Antibody design against a glutaredoxin family protein

The target is a glutaredoxin family protein from Lentisphaerota: MLHVYGMKECPHCRNAIKWLDDHKVPYVYLEVADQPEPIVKKLIEVNGGTDWVVPTFEFIGKWIPGEVFDPVKFEERLILIGAYTNRR

The starting binder is an antibody Fv: VH: DVKLVESGGGLVKPGGSLKLSCAASGFKVYRFKMSWVRQTPEKRLEWVAIIRYDEDEQYYSDSVKGRFTISRDNAKNTLYLQMSSLKSEDTAMYYCTRLFNFGRPSNGNLYWGQGTSVTVSS VL: DIQMTQSPASLSASVGETVTITCRASGNINNNPAWYQQKQGKSPQLLVYNAKFLADGVPSRFSGSGSGTQYSLKINSLQPEDFGSYYCQHEDIHSATFGGGTKLEIK

Computed backbone of the complex, before any changes:
Amino acid sequence: MLHVYGMKECPHCRNAIKWLDDHKVPYVYLEVADQPEPIVKKLIEVNGGTDWVVPTFEFIGKWIPGEVFDPVKFEERLILIGAYTNRR
Amino acid sequence: DVKLVESGGGLVKPGGSLKLSCAASGFKVYRFKMSWVRQTPEKRLEWVAIIRYDEDEQYYSDSVKGRFTISRDNAKNTLYLQMSSLKSEDTAMYYCTRLFNFGRPSNGNLYWGQGTSVTVSS
Amino acid sequence: DIQMTQSPASLSASVGETVTITCRASGNINNNPAWYQQKQGKSPQLLVYNAKFLADGVPSRFSGSGSGTQYSLKINSLQPEDFGSYYCQHEDIHSATFGGGTKLEIK
Repeated sequence: MLHVYGMKECPHCRNAIKWLDDHKVPYVYLEVADQPEPIVKKLIEVNGGTDWVVPTFEFIGKWIPGEVFDPVKFEERLILIGAYTNRR
Repeated sequence: DVKLVESGGGLVKPGGSLKLSCAASGFKVYRFKMSWVRQTPEKRLEWVAIIRYDEDEQYYSDSVKGRFTISRDNAKNTLYLQMSSLKSEDTAMYYCTRLFNFGRPSNGNLYWGQGTSVTVSS
Repeated sequence: DIQMTQSPASLSASVGETVTITCRASGNINNNPAWYQQKQGKSPQLLVYNAKFLADGVPSRFSGSGSGTQYSLKINSLQPEDFGSYYCQHEDIHSATFGGGTKLEIK
């Protein structure tokens, strides 16, 4: 199941969640502020090692680092990690 | 609710020292990148120091480097700014801020405290 | 180091007018500037981030735009609560730079 690491204040996180809902992609939302230290360190690592960024996504050990929400790029990356299949 | 409450400002002579505190509530200070920003009497905003999630990463503006130290106490949920060798140019309102990383690692300052005033004067 | 040149330094306008404040960076800042509002006697508050995204609770009469080195904050149909000071900002992982500010006053 896709893990969404986010913050409730983050519009990019909310936009990504809306996209996932609209495309019926199952996910678990995880508030970064509530995560244990090893997870926060992993979020920093996948985002280039200086800080964590939201939203960050994980599916079966594959990661999408954080970036400004773009629905076209988001779809492409979800397909790459196997979390979404576009029938077209 | 996120709150940031600064304290420790006051009047000090040039060459003196002050330690500013910022009590945080509604979040854990060690989970977020935090900063001190000051506003001069001329109303210019100047960043002072940034402390990142890991406690070994601190950055300072050139105007304060070597004189100021940003730190935090995770048990007290408090951010600090130790100021030494103070100059008249350091006279300002000092704000504690929580930075944010929406879509990018550096965006700006999401939450601000009310500020604490520092006056450096003979 | 990136310098942020904000203009105008002060601006007088009436309730209901539309105003634009500009910020020019000395180098490309990759559509990442933020804008802050500071009301008299208060701390700054985030209005806009990533050049064009509104912070939570910011009315839709505010909009940000621009690219490369030139960015703008537009306030449509000014309200009494919009008078105050406005600052643009560029931040990277090691530093931050604010524009000089714009004081928006009632005419």

The target site includes a stretch from Met7 to Arg14, containing Glu9, Cys10, Pro11 and His12, and a loop from Thr50 to Val54, where acidic Asp51 precedes hydrophobic Trp52 and Val53. Helical residues such as Ala33, Val40 and Ile44 also contribute, as does a loop from Gly66 to Val68.

Binder residues are marked heavy-chain or light-chain and numbered sequentially along each chain; unmarked residues belong to the target. All structures and outcomes here are predicted by computation, and none has been measured.

1. Problem: What happens on changing heavy-chain tyrosine 53 to methionine, heavy-chain glycine 103 to valine and light-chain phenylalanine 53 to tyrosine? Solution: The design ranks about the same, so the starting design stays. In CDR-H2, the methionine keeps the contact with Ile44 and adds Trp52. In CDR-H3, the valine trades a backbone hydrogen bond with Val54 for packing against His12 and Val68, while the new CDR-L2 tyrosine keeps Val68 but loses His12. Gains and losses may cancel.

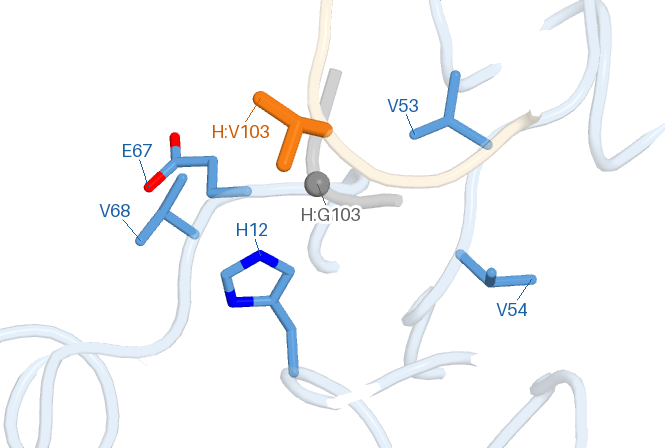
Heavy-chain glycine 103 to valine near His12, Val54 and Val68, with the old residue gray, the new one orange and target residues blue. Here and below, any dashes link polar atoms that lie close in one sampled model; the discussion ignores those that don't recur across predictions.

2. Problem: How does the design fare with heavy-chain arginine 52 to asparagine, heavy-chain arginine 104 to glycine and light-chain tyrosine 49 to phenylalanine? Solution: It ranks higher and becomes the best design so far. The CDR-H2 asparagine gives up a hydrogen bond to the Thr50 backbone, and the CDR-H3 glycine replaces an arginine that only grazes the target. The framework phenylalanine still covers Pro11 and His12, and light-chain Asn50 gains contact with Val68. These contacts do not clearly explain the gain or single out one replacement.

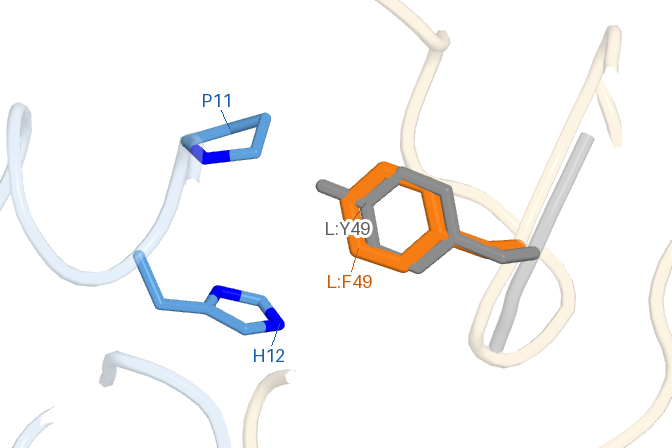
Light-chain tyrosine 49 to phenylalanine, beside Pro11 and His12.

3. Problem: What follows from heavy-chain leucine 110 to arginine with light-chain phenylalanine 49 to asparagine? Solution: The pair ranks lower than the best design so far and is dropped. The CDR-H3 leucine rests against Glu9, whereas arginine finds no lasting partner despite its complementary charge. The small, polar asparagine hardly reaches Pro11 and His12, whose rings probably suit an aromatic neighbor. Either loss could matter.

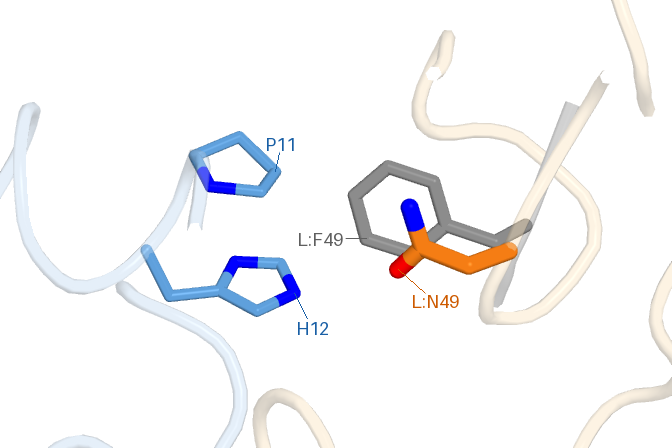
Light-chain phenylalanine 49 to asparagine, with Pro11 and His12.

4. Problem: What does heavy-chain glycine 104 to proline do alone? Solution: It ranks lower, and glycine stays. Proline adds packing against Gly66 and Glu67, but heavy-chain Gly103 loses a backbone hydrogen bond with Val68, and heavy-chain Leu110 and Tyr111 lose contacts with Glu9. Proline restricts the backbone, so it may reshape CDR-H3 at a cost beyond its own position.

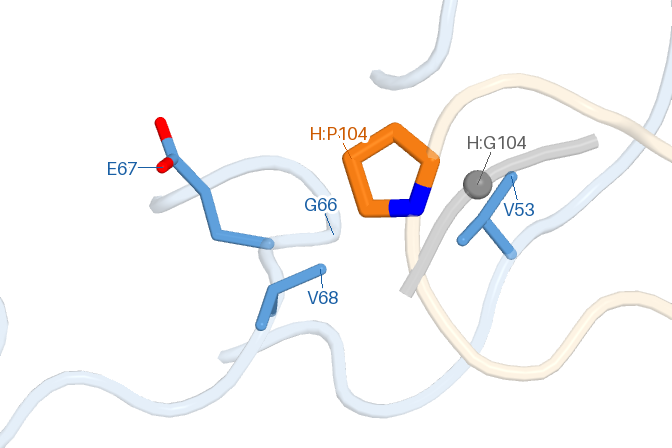
Heavy-chain glycine 104 to proline, near Val53, Gly66, Glu67 and Val68.

5. Problem: What comes of heavy-chain phenylalanine 102 to tyrosine, heavy-chain glycine 103 to leucine and light-chain phenylalanine 49 to asparagine? Solution: This design ranks far lower and is set aside. It cannot be placed reliably on the target, so its contacts are unknown. The replaced residues pack around Pro11 or form backbone hydrogen bonds with Val54 and Val68. Extra bulk in CDR-H3 might disturb that fit, but the causes cannot be separated.

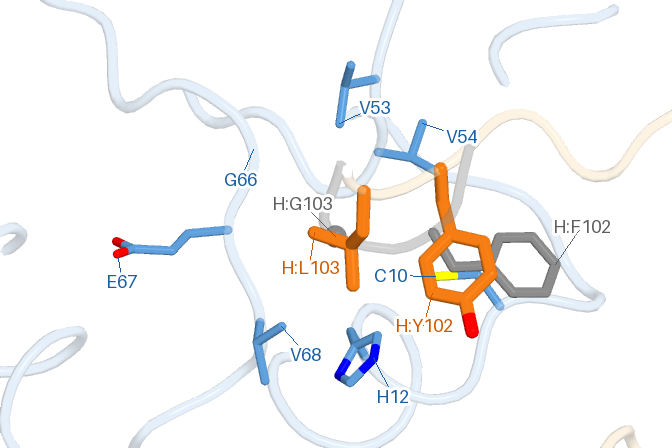
Heavy-chain glycine 103 to leucine and phenylalanine 102 to tyrosine, with Cys10, His12, Val54 and Val68.

6. Problem: Where does a design with heavy-chain tyrosine 53 to glutamate and light-chain aspartate 56 to tyrosine rank? Solution: It ranks lower, and neither replacement is kept. Glutamate gives up packing against Ile44 and Trp52 and brings negative charge near Asp51, while heavy-chain Asp54 now lies near Glu37. In CDR-L2, a salt bridge with Arg14 becomes simple packing. Both repulsion and lost attraction plausibly contribute.

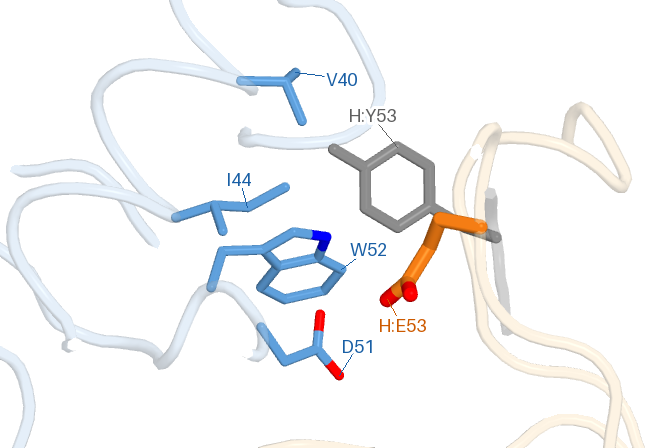
Heavy-chain tyrosine 53 to glutamate, among Val40, Ile44, Asp51 and Trp52.

7. Problem: What is the effect of heavy-chain phenylalanine 102 to tyrosine by itself? Solution: The design ranks lower, so phenylalanine remains. Its ring lies against Met7, Glu9, Cys10, Pro11 and Val54, and tyrosine loses Met7 and Glu9 from that set. The side chains differ only by a hydroxyl, which suggests a close fit with little room for a polar tip.

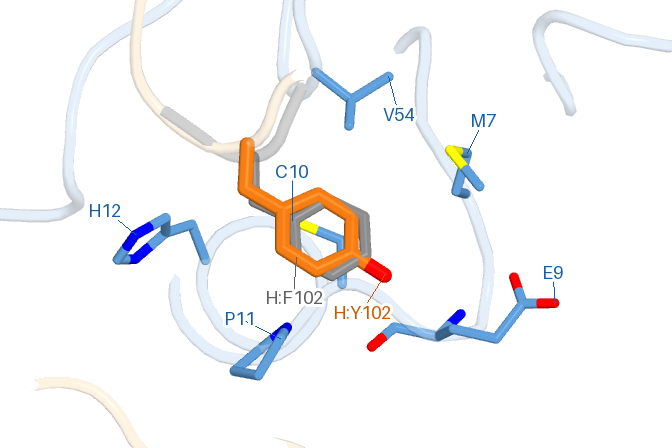
Heavy-chain phenylalanine 102 to tyrosine, with Met7, Glu9, Cys10, Pro11 and Val54.

8. Problem: How do heavy-chain glycine 104 to proline, light-chain phenylalanine 49 to tyrosine and light-chain isoleucine 93 to aspartate fare together? Solution: They rank far lower and are discarded. Proline again meets Gly66 and Glu67 as the neighboring backbone bond to Val68 disappears. The tyrosine packs against Pro11 alone, and light-chain Asn50 loses His12 and Val68. In CDR-L3, aspartate lacks isoleucine's contact with Thr50. The cost may be spread across both chains.

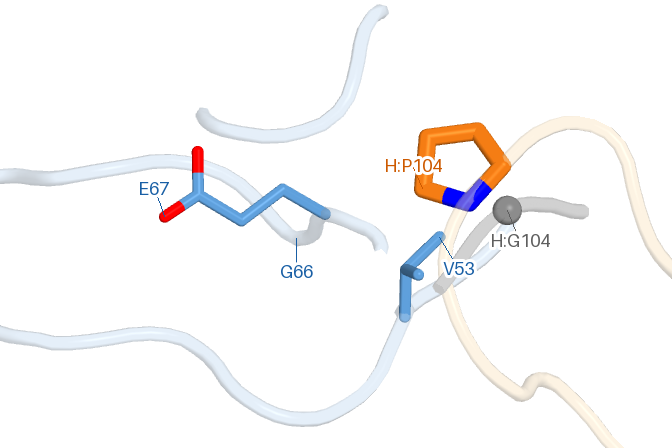
Heavy-chain glycine 104 to proline, beside Val53, Gly66 and Glu67.

9. Problem: What happens with heavy-chain phenylalanine 102 to glycine? Solution: The design ranks far lower and is not kept. With no side chain, this position only brushes Cys10, His12 and Val54. Heavy-chain Phe100 picks up Met7 and Glu9, apparently without compensating. This lone replacement points to the ring at heavy-chain 102 as an anchor of the predicted binding.

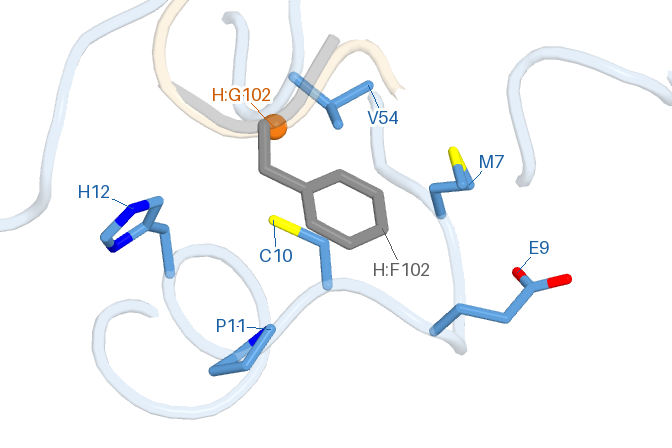
Heavy-chain phenylalanine 102 to glycine, with Met7, Glu9, Cys10, Pro11 and Val54.

10. Problem: What results from heavy-chain phenylalanine 32 to histidine, heavy-chain asparagine 52 to lysine and heavy-chain asparagine 101 to tryptophan? Solution: The combination ranks far lower and is dropped. In CDR-H1, the more polar histidine keeps Trp52 but loses Met7 and Ala33. Lysine, like its predecessor, only skims Thr50. In CDR-H3, tryptophan retains the backbone bond with Val54 but lacks asparagine's hydrogen bonds to Asp51 and the Trp52 backbone. Lost packing and lost hydrogen bonding may both count.

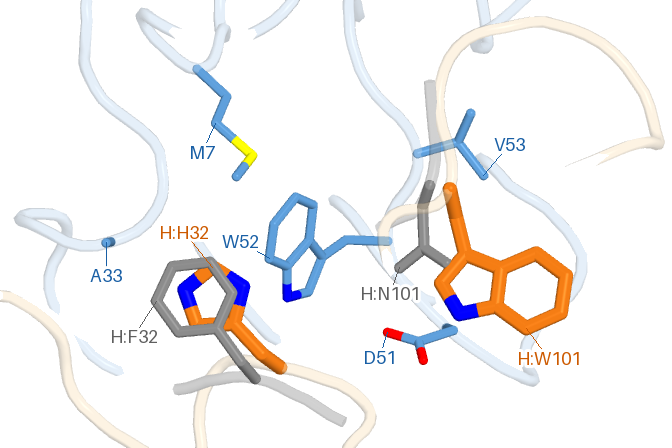
Heavy-chain asparagine 101 to tryptophan and phenylalanine 32 to histidine, near Met7, Ala33, Asp51 and Trp52.

11. Problem: What about heavy-chain phenylalanine 102 to leucine with light-chain aspartate 56 to glutamate? Solution: This pair ranks far lower, leaving the best design so far unchanged. Glutamate preserves the salt bridge with Arg14, but leucine packs against Cys10 alone. Leucine is therefore the likelier cause, though it is not tested separately: a branched hydrophobic side chain seems unable to cover what a flat ring does.

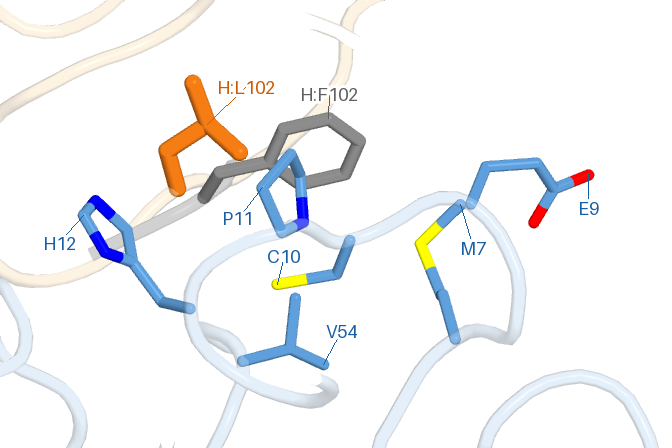
Heavy-chain phenylalanine 102 to leucine, with Met7, Glu9, Cys10, Pro11 and Val54.

12. Problem: How does the design respond to heavy-chain asparagine 101 to proline and light-chain isoleucine 93 to proline? Solution: It ranks lower, and both are left behind. The heavy-chain proline keeps the backbone bond with Val54 and lies against Met7, Trp52 and Val53, but cannot donate hydrogen bonds to Asp51 or Trp52. The light-chain proline loses Thr50. The new packing apparently does not repay these losses.

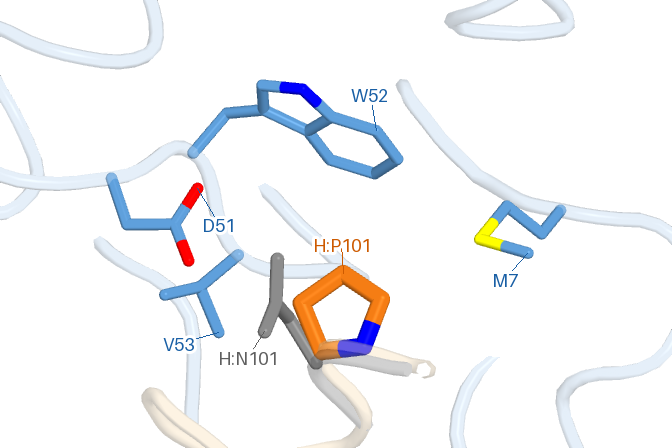
Heavy-chain asparagine 101 to proline, beside Met7, Asp51, Trp52 and Val53.

13. Problem: What follows from heavy-chain lysine 33 to glutamate with heavy-chain glycine 104 to glutamate? Solution: The design ranks far lower and is set aside. Its modelled placement is too uncertain to read contacts from. The CDR-H1 lysine forms a salt bridge with Asp51, so reversing its charge probably turns attraction into repulsion, although the other glutamate may also contribute.

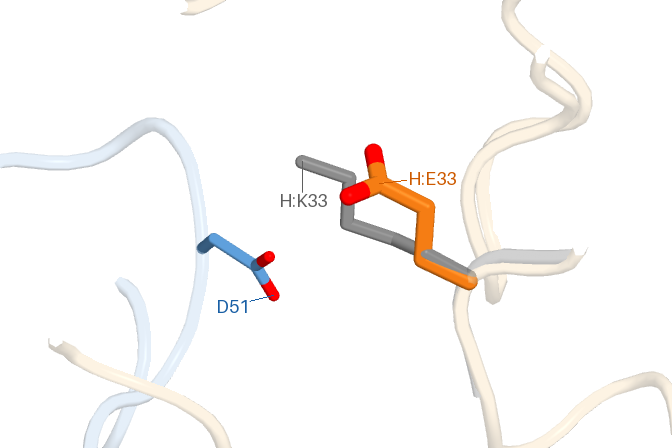
Heavy-chain lysine 33 to glutamate near Asp51, with the variant laid onto the earlier design's pose.

14. Problem: What does heavy-chain arginine 98 to lysine do? Solution: It ranks lower, so arginine stays. From the base of CDR-H3, arginine forms a salt bridge with Glu9, whereas lysine makes no stable target contact. Heavy-chain Leu110 and Tyr111 also lose their contacts with Glu9. Since the charge is unchanged, arginine's reach and broad hydrogen-bonding tip are probably what matter.

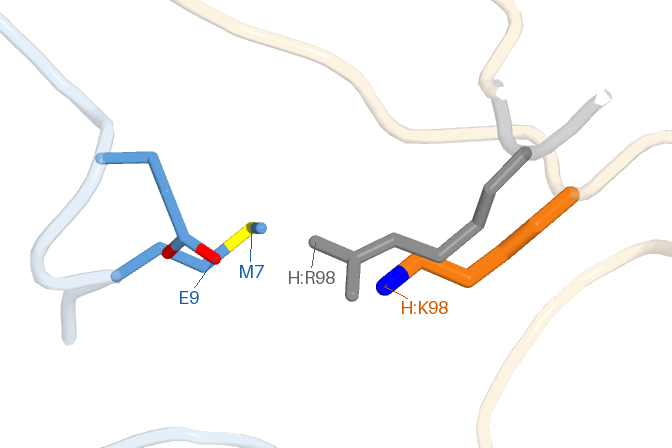
Heavy-chain arginine 98 to lysine, with Met7 and Glu9.

15. Problem: Where do heavy-chain tyrosine 111 to tryptophan, light-chain asparagine 50 to aspartate and light-chain leucine 54 to phenylalanine leave the design? Solution: It ranks far lower, and none is kept. Tryptophan, which lacks tyrosine's hydroxyl, loses the CDR-H3 hydrogen bond to Glu9. In CDR-L2, aspartate still bonds to His12 but loses Val68, and phenylalanine, like leucine, scarcely reaches Pro11. The backbone bond from heavy-chain Gly103 to Val68 also goes. Each replacement's share is unknown.

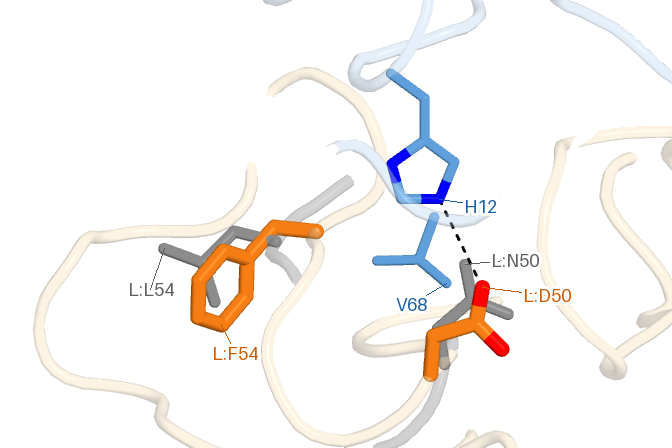
Light-chain asparagine 50 to aspartate and leucine 54 to phenylalanine, with His12 and Val68.

16. Problem: What comes of heavy-chain serine 106 to proline with light-chain phenylalanine 49 to tyrosine? Solution: The design ranks higher and is now the best design so far. Serine has no lasting target contact, whereas proline rests against Val53 and may steady CDR-H3. Tyrosine covers Pro11 and His12 as phenylalanine does. Heavy-chain Arg31 gains packing against Ala33 and Pro36 and a backbone hydrogen bond to Trp52. Together these seem to outweigh the loss of the heavy-chain Lys33 salt bridge to Asp51, the heavy-chain Gly103 bond to Val68 and heavy-chain Leu110 packing against Glu9.

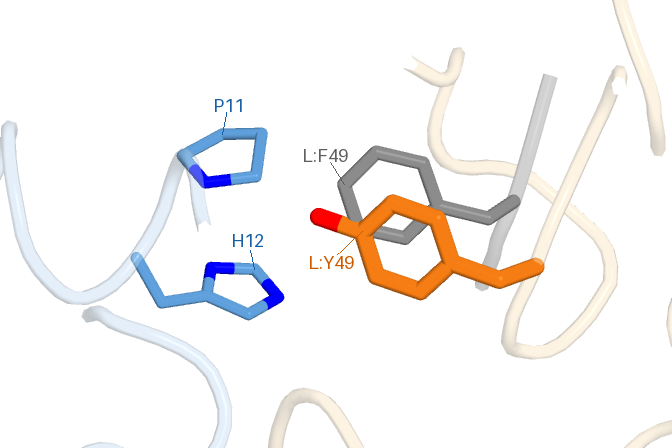
Light-chain phenylalanine 49 to tyrosine, beside Pro11 and His12.

17. Problem: What is the effect of heavy-chain lysine 33 to arginine? Solution: The design ranks higher, and the replacement is kept. In the preceding design, lysine lies against Asp51 and hydrogen-bonds to the Thr50 backbone. Arginine keeps the packing and exchanges that bond for a salt bridge with Asp51, while heavy-chain Arg31 loses Pro36. The longer side chain probably pairs with the carboxylate more readily.

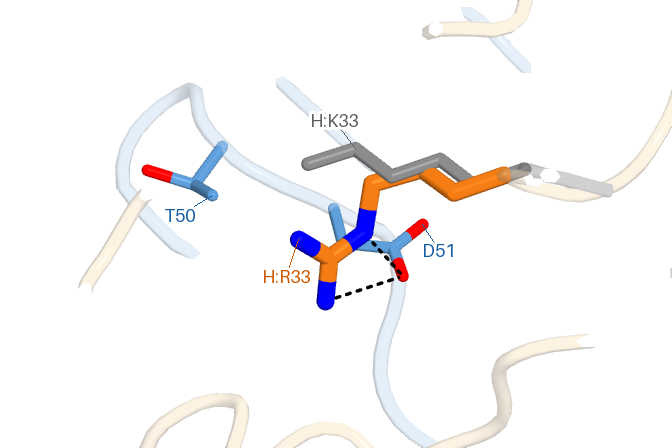
Heavy-chain lysine 33 to arginine, with Thr50 and Asp51.

Design 17 is the best overall, ranking far higher than the start, and its interface is predicted with confidence. Its heavy chain carries lysine 33 to arginine, arginine 52 to asparagine, arginine 104 to glycine and serine 106 to proline, and its light chain is back to the starting sequence.

Final design: VH: DVKLVESGGGLVKPGGSLKLSCAASGFKVYRFRMSWVRQTPEKRLEWVAIINYDEDEQYYSDSVKGRFTISRDNAKNTLYLQMSSLKSEDTAMYYCTRLFNFGGPPNGNLYWGQGTSVTVSS VL: DIQMTQSPASLSASVGETVTITCRASGNINNNPAWYQQKQGKSPQLLVYNAKFLADGVPSRFSGSGSGTQYSLKINSLQPEDFGSYYCQHEDIHSATFGGGTKLEIK

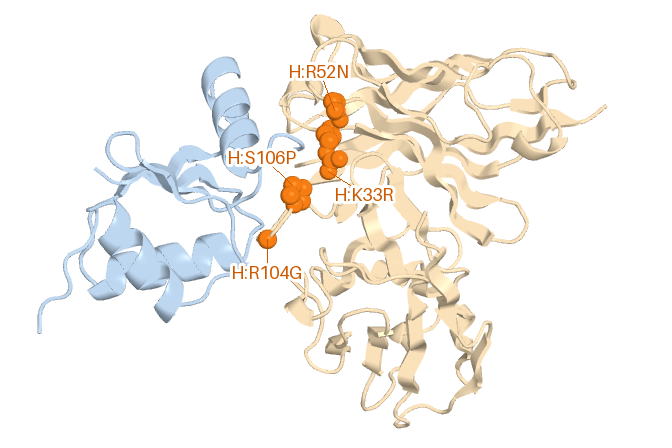
The whole final complex, with the target pale blue, the binder pale orange and side chains that differ from the start as orange spheres.

Against this target, the predictions favor phenylalanine at heavy-chain 102, spanning Met7, Glu9, Cys10, Pro11 and Val54. On either side, heavy-chain Asn101 and Gly103 pair with the Val54 backbone, and the asparagine also bonds to Asp51 and Trp52. Further along, they favor glycine at heavy-chain 104 and proline at heavy-chain 106, though both enter alongside other replacements. Aromatic rings supply much of the surrounding packing: heavy-chain Phe32 against Met7, Ala33 and Trp52, heavy-chain Tyr53 against Ile44, and tyrosine or phenylalanine at light-chain 49 against Pro11 and His12.

Among charged residues, the predictions favor arginine at heavy-chain 33 facing Asp51 and an acid at light-chain 56 facing Arg14. They also prefer arginine to lysine at heavy-chain 98, although its Glu9 salt bridge is not among the final design's contacts. They disfavor tyrosine or glycine at heavy-chain 102 and proline at heavy-chain 104. Less certainly, since the evidence comes from combined replacements, they argue against leucine at heavy-chain 102, replacing heavy-chain Asn101, removing the ring at light-chain 49 and placing acidic side chains near Asp51.